# Side-chain swaps in a nanobody against a DUF1905 protein

The target was a DUF1905 domain-containing protein from Acinetobacter.

Target sequence: MIDNERQFSVESTVQRYSGAGGWHYVIVPKKQAMEIKNYLLQRQSWGLISVTVTVGQSVWKTSIFPDKQSEGYLLPLKAEIRNKEKIYLGDSILFSIALSV

Starting nanobody, numbered sequentially along the chain: QVQLQESGGGLVQAGGSLRLSCTTSGFTFLDSLLSWFRQAPGEEREFVGAIVVATGYTDYADSVKGRFTISRDNAKNTFYLQMNSLKTEDTAVYYCAKGNDYAGYNRPGEMNYWGQGTQVTVSS

Co-folded model of the target and the binder:
Amino acid sequence: MIDNERQFSVESTVQRYSGAGGWHYVIVPKKQAMEIKNYLLQRQSWGLISVTVTVGQSVWKTSIFPDKQSEGYLLPLKAEIRNKEKIYLGDSILFSIALSV
Amino acid sequence: QVQLQESGGGLVQAGGSLRLSCTTSGFTFLDSLLSWFRQAPGEEREFVGAIVVATGYTDYADSVKGRFTISRDNAKNTFYLQMNSLKTEDTAVYYCAKGNDYAGYNRPGEMNYWGQGTQVTVSS
Repeated sequence: MIDNERQFSVESTVQRYSGAGGWHYVIVPKKQAMEIKNYLLQRQSWGLISVTVTVGQSVWKTSIFPDKQSEGYLLPLKAEIRNKEKIYLGDSILFSIALSV
Repeated sequence: QVQLQESGGGLVQAGGSLRLSCTTSGFTFLDSLLSWFRQAPGEEREFVGAIVVATGYTDYADSVKGRFTISRDNAKNTFYLQMNSLKTEDTAVYYCAKGNDYAGYNRPGEMNYWGQGTQVTVSS
């Protein structure tokens, strides 16, 4: 098997969670979330999904988790990545998500 | 500086309940994904469940779904494992743990910080 990670490209607006802590995130919209679920052959329910994320020059591993309101996934944007890539609240960013099954 | 401390373990009869606590310090609690693991004698550590603190989203191992519930108290920087309908096979040392990122939350080898553990013993 070649390590053919399925990649999903998403453009989304940087938001901040309004609760205490205020961490930043983007939404993987419902359409791409459905593609991700179909790729995983529906082997899992709406759970945490381990992913590799690419934004600009940064590549890092994280997990995405379901967001009931959007019916998509939340992708956290840690401060290290935001600082390196000059990403700010309200920016529209292009990112890719790679799944390895 | 990252510290995790479990408490609440003990001896309980099968069918009973226990609530474990993990008090944390040295990191931003609301930005974390925190996990519970357990280890029976002679076994490897196994995943029990995890919580994304900011949203309250939880994930569980199949062996404990429906019986165990994870919650948190943001004011106390503490998260909990409520264990109901306990079975003798739940006997183990229970650990809370944290990795440096969200990847590998259910794999012991991906954890960077561990508590000291608390013993749970379920008698028949």

All structures and binding outcomes here were predicted by computer, and none was measured.

## Contacts from the CDR loops

The D31V variant, with a swap in the binder's CDR1, was dropped: it was predicted to bind the target worse than the starting design. Asp31 had only grazed the target's Gly21 and Trp23, yet with valine there the nanobody could not be placed reliably on the target. Such faint contacts did not explain the loss.

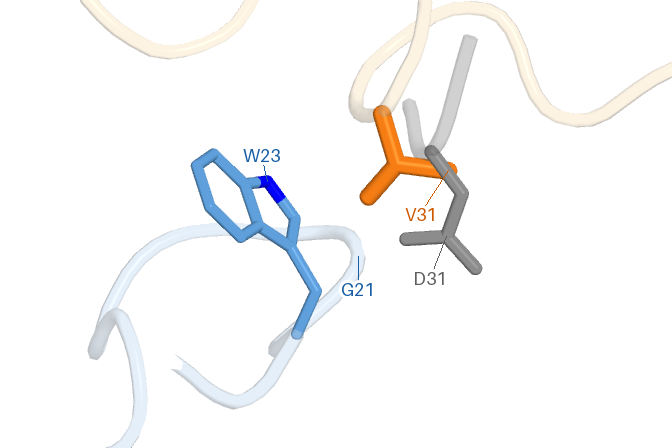
D31V beside target Gly21 and Trp23, with the old side chain in gray, the new one in orange and the target's residues in blue. In every panel, a dashed line is a polar contact in that particular model; some don't hold up in repeat predictions, and the text doesn't count them.

The predicted affinity of the Y57S variant, set against the running best (still the starting design), came out behind. In CDR2, Tyr57 had rested against the target's Gly47, Leu48 and Pro66 and hydrogen-bonded to the backbone of Trp46 and Gly47. The serine variant gave no dependable complex. Serine keeps a hydroxyl, but it probably lacked both the reach to that backbone and the surface that the ring had supplied.

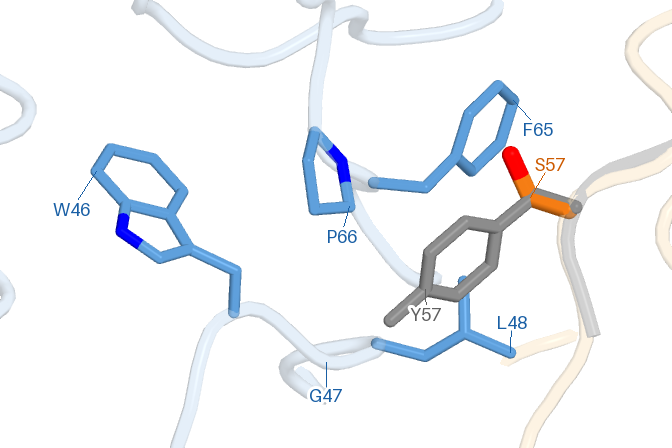
Y57S laid onto the earlier design's pose, with target Trp46, Gly47, Leu48 and Pro66.

The Y102Q variant's computed affinity for the target, compared with that of the running best, was lower. Tyr102, in CDR3, had lain against the target's strand residues Thr62, Ser63 and Pro76, with a backbone hydrogen bond to Ser63. With glutamine, the binding arrangement was uncertain. Aromatic rings sit well against proline, and a flexible amide was presumably a poor substitute.

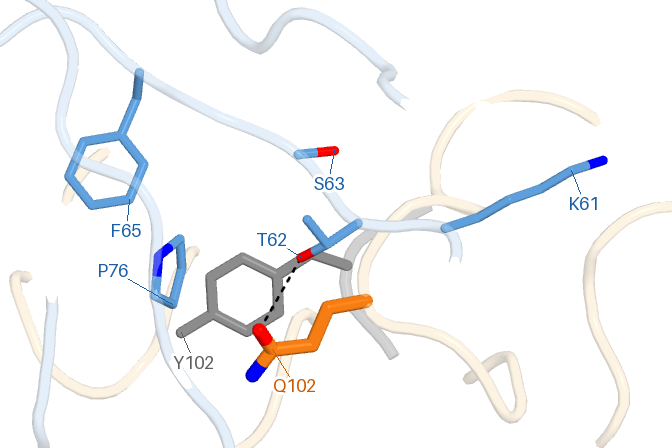
Y102Q with target Thr62, Ser63 and Pro76.

## The target's aromatic patch and its surroundings

So, the T55V variant versus the running best: the variant was predicted to bind tighter, and the swap was carried forward. Thr55 in CDR2 had touched the target's Phe65, whereas Val55 met Tyr17 and Trp23 as well. Threonine and valine have nearly the same shape, with a methyl in valine where threonine has a hydroxyl. The likely benefit was a wholly nonpolar side chain among aromatic rings, with no polar group to strip of water.

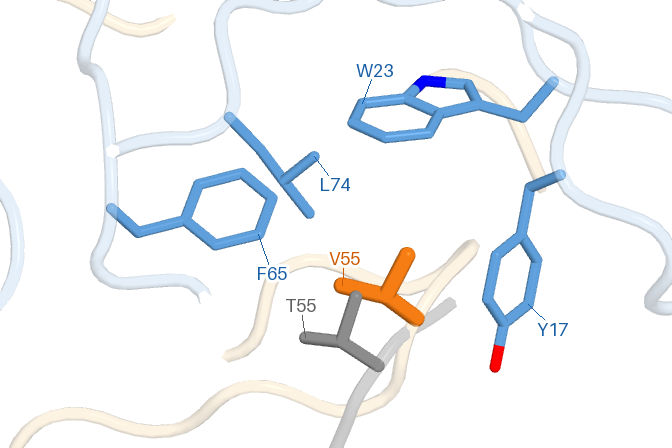
T55V with target Tyr17, Trp23, Phe65 and Leu74.

The Y57I variant was discarded, as it was modelled to bind the target worse. In the running best, the binder's Tyr57 spread across target Gly47, Leu48, Phe65 and Pro66, but isoleucine left no trustworthy placement to inspect. Since a small polar residue and a branched nonpolar one had both lost ground, this position appeared to need the length or flat face of the ring.

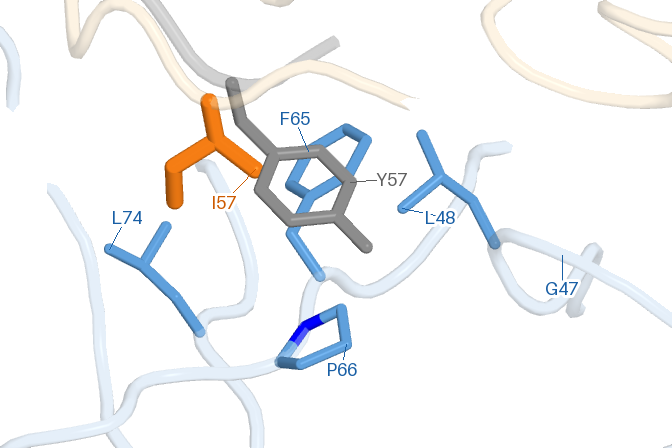
Y57I with target Gly47, Leu48, Phe65 and Pro66.

The predicted affinity of the Y102A variant, set against the running best, came out far behind. The binder's Tyr102 had covered target Thr62 and Pro76 while its backbone bonded to Ser63, and the alanine variant could not be positioned with confidence. Alanine has the same backbone groups, so the loss pointed to the side chain. Cutting it down to a methyl probably removed most of the packing here.

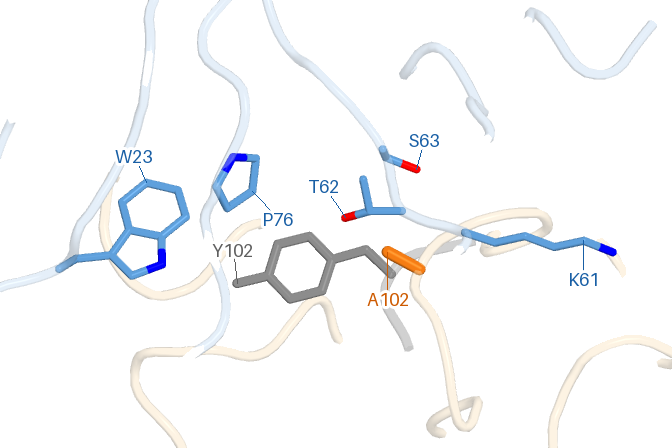
Y102A with target Trp23, Thr62, Ser63 and Pro76.

Compared with that of the running best, the A54V variant's modelled affinity was higher, and this swap joined T55V. Ala54 in CDR2 had reached only the target's Trp23, while Val54 also met Tyr17 and Ala20. Elsewhere in the binder, Asp31 settled against target Trp23, and Tyr102 gained a hydrogen bond to the same residue. A little more nonpolar bulk seemed to fill out the aromatic patch, although these indirect changes may have contributed too.

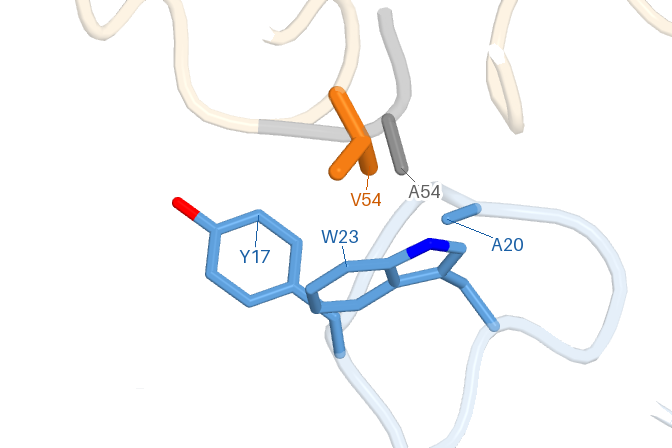
A54V with target Tyr17, Ala20 and Trp23.

So, the L33D variant versus the running best: the variant was expected to bind far more weakly. Leu33 in CDR1 had leaned on the target's Leu48, and with aspartate no reliable complex emerged. A carboxylate is costly to bury without a polar partner, and a leucine side chain offers none, which may account for the large loss.

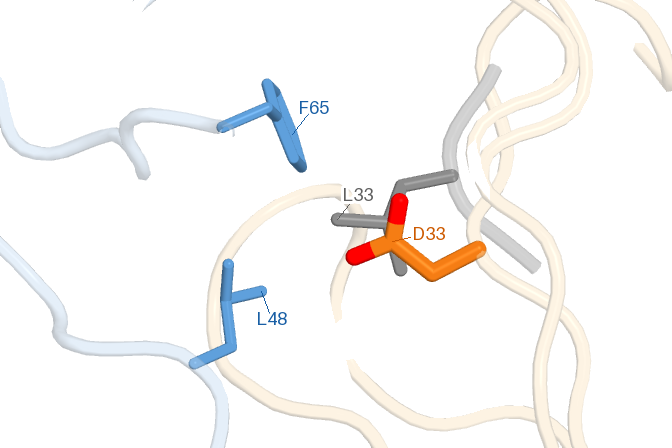
L33D with target Leu48 and Phe65.

The V54F variant was dropped, with far worse predicted binding. The binder's Phe54 kept valine's contacts with target Tyr17, Ala20 and Trp23 and added Gly21, and the binder's Asp101 came against target Lys61. However, the hydrogen bond from the binder's Tyr102 to target Trp23 disappeared. The large ring may have crowded the patch and disturbed its neighbours. Taken together, alanine, valine and phenylalanine suggested an intermediate ideal size, beyond which touching more of the target did not help.

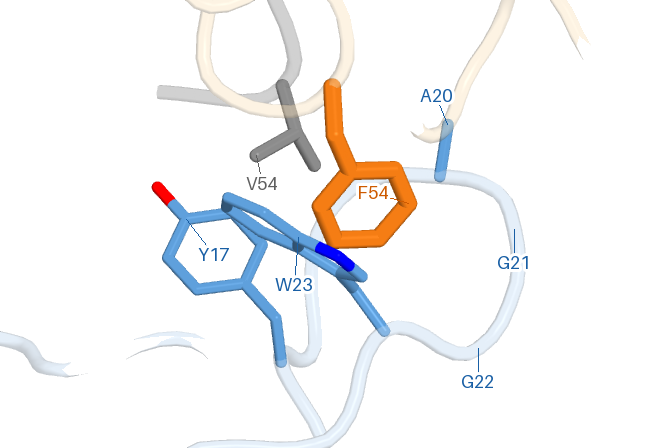
V54F with target Tyr17, Ala20, Gly21 and Trp23.

## Around the target's Leu48

The computed affinity of the Y105F variant, set against the running best, came out far ahead, and the swap was kept alongside A54V and T55V. Tyr105 in CDR3 had both touched the target's Leu48 and hydrogen-bonded to its backbone. Phe105 retained only the nonpolar contact. Meanwhile, the binder's Asp59 took up a hydrogen bond to that backbone, its Asp101 formed a salt bridge with target Lys78, and its Asp31 drew away from target Trp23.

Removing a hydroxyl thus changed contacts well beyond the swapped residue. One reading is that the plain ring let the nanobody settle into a better position, in which the Leu48 backbone still had a partner. A hydrogen bond seen in a structure is not necessarily worth preserving.

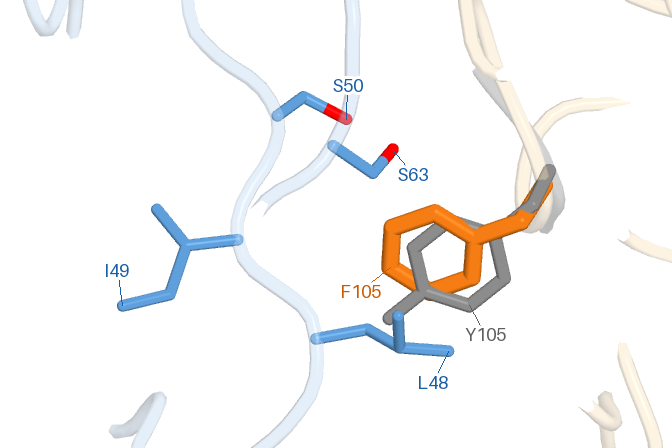
Y105F with target Leu48, Ile49, Ser50 and Ser63.

The D59F variant's predicted affinity, compared with that of the new running best, was much lower. Asp59 in CDR2 had sat against target Gly47 and Leu48 and bonded to the Leu48 backbone. Phe59 touched both residues and Trp46 too, but made no hydrogen bond, and the binder's Tyr57 lost its contacts with target Gly47 and Leu48. The ring apparently cost a polar interaction and displaced a useful neighbour as well.

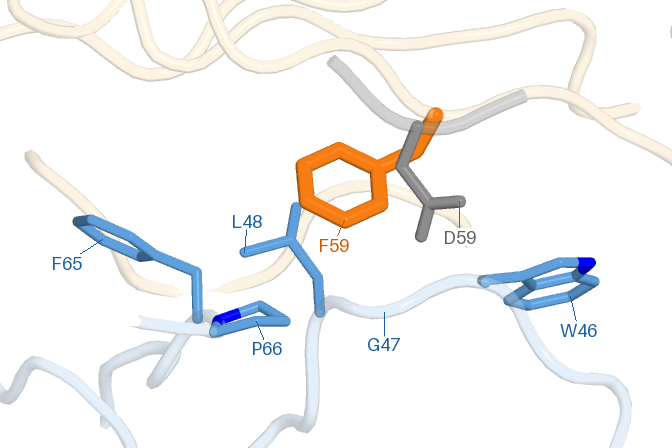
D59F with target Trp46, Gly47 and Leu48.

## CDR3 along the target's strands

So, the Y102L variant versus the running best: the variant bound more weakly in the prediction. Like tyrosine, the binder's Leu102 touched target Trp23, Thr62 and Pro76 and kept the backbone hydrogen bonding to Ser63. It could not supply tyrosine's hydrogen bond to Trp23. That tryptophan gained a hydrogen bond from the binder's Asp31 and a contact with its Val52, but these evidently did not make up for the missing ring and hydroxyl.

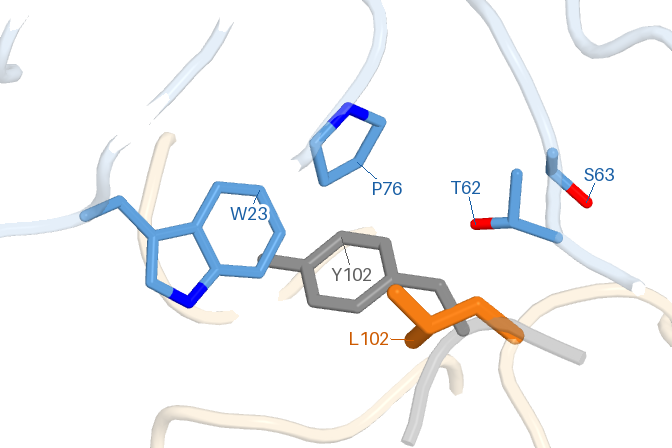
Y102L with target Trp23, Thr62, Ser63 and Pro76.

The Y102E variant was set aside, since it was computed to bind the target worse. The binder's Glu102 held on to target Thr62 and Ser63 and made a salt bridge with Lys78, but gave up Trp23 and Pro76. The binder's Asp101 lost its own bridge to Lys78, so one ion pair merely replaced another. The binder's Val54 and Val55 also parted from target Tyr17. A new backbone hydrogen bond from binder Ala103 to target Ser50 was seemingly too little to offset the lost packing.

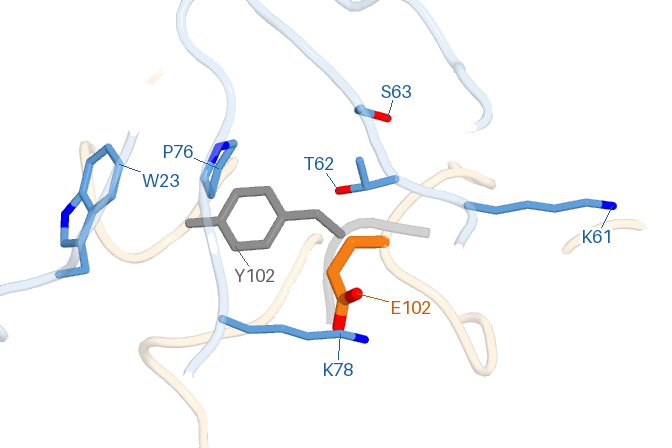
Y102E with target Trp23, Thr62, Ser63, Pro76 and Lys78.

The modelled affinity of the Y102F variant, set against the running best, came out behind. The binder's Phe102 preserved the contacts with target Thr62 and Pro76 and the backbone bonding to Ser63, but it neither touched nor bonded to Trp23. A contact between binder Leu30 and target Ala20 appeared elsewhere. Because only the hydroxyl had been removed, this was the cleanest evidence that the link to Trp23 mattered. The same chemical change had helped greatly at binder position 105, so each hydroxyl had to be judged in its own setting.

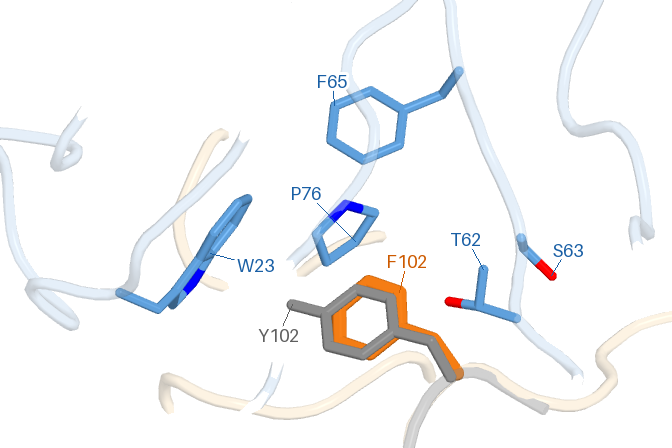
Y102F with target Trp23, Thr62, Ser63 and Pro76.

## CDR2 and CDR1 beside the target's Leu48

Compared with that of the running best, the D59L variant's expected affinity was far lower. The binder's Leu59 touched target Trp46 and Leu48, but lacked aspartate's contact with Gly47 and its hydrogen bond to the Leu48 backbone. This time the binder's Tyr57 kept its contacts. Leucine and phenylalanine had both removed the charge and the hydrogen bond, making the loss of that polar group the likeliest common cause.

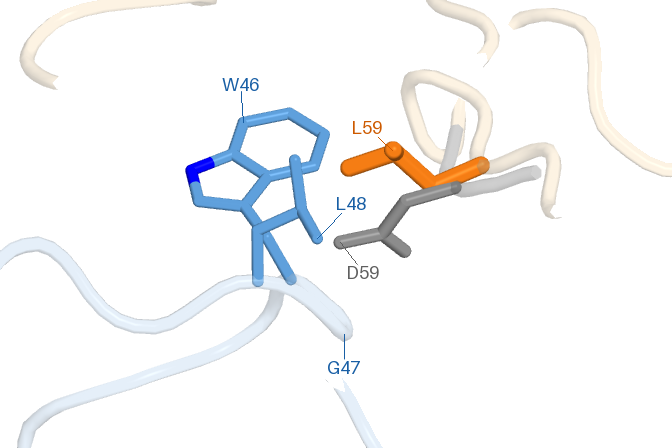
D59L with target Trp46, Gly47 and Leu48.

So, the L33Y variant versus the running best: the variant was predicted to bind less tightly. By now the binder's Leu33 only brushed target Leu48 and Ser63. Tyr33 reached target Phe65 and hydrogen-bonded to the Ser63 backbone, and the binder's Ala103 gained a backbone hydrogen bond to Ser63 as well. Against these gains, the salt bridge between binder Asp101 and target Lys78 was lost. Making room for the larger residue may have shifted CDR3.

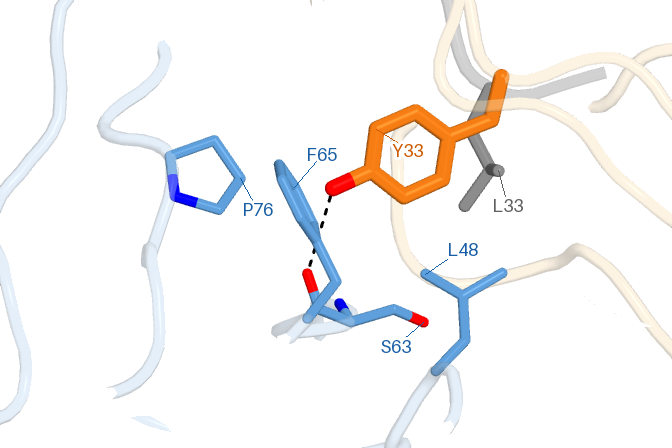
L33Y with target Leu48, Ser63 and Phe65.

## The interface as a whole

The best design carried A54V, T55V and Y105F. It was predicted to bind far better than the starting nanobody, and its interface was modelled with confidence.

Final sequence: QVQLQESGGGLVQAGGSLRLSCTTSGFTFLDSLLSWFRQAPGEEREFVGAIVVVVGYTDYADSVKGRFTISRDNAKNTFYLQMNSLKTEDTAVYYCAKGNDYAGFNRPGEMNYWGQGTQVTVSS

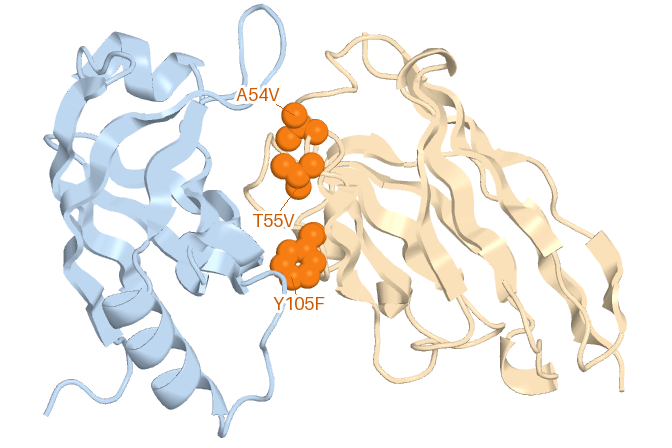
The whole final complex, with the target in pale blue, the binder in pale orange and the side chains changed by A54V, T55V and Y105F as orange spheres.

At the target's aromatic patch of Tyr17, Trp23 and Phe65, the predictions favored compact nonpolar side chains: valine at binder positions 54 and 55, next to the untested Val52. Around target Gly47 and Leu48, they favored tyrosine at binder position 57, a hydrogen-bonding aspartate at 59 and a ring without a hydroxyl at 105. At binder position 102, tyrosine beat every replacement tried, apparently because it joined packing against target Thr62 and Pro76 with a hydrogen bond to Trp23 while its backbone paired with Ser63. On either side of it, Asp101 bridged to target Lys78 and Ala103 touched target Lys61, though neither was varied.

The predictions argued against taking the ring away from binder position 57 or 102, enlarging 54 to phenylalanine, making 59 hydrophobic, putting valine at 31, or replacing Leu33 with aspartate or tyrosine. Overall, they favored small nonpolar adjustments that left room for the polar links to the target's Trp23, Leu48, Ser63 and Lys78.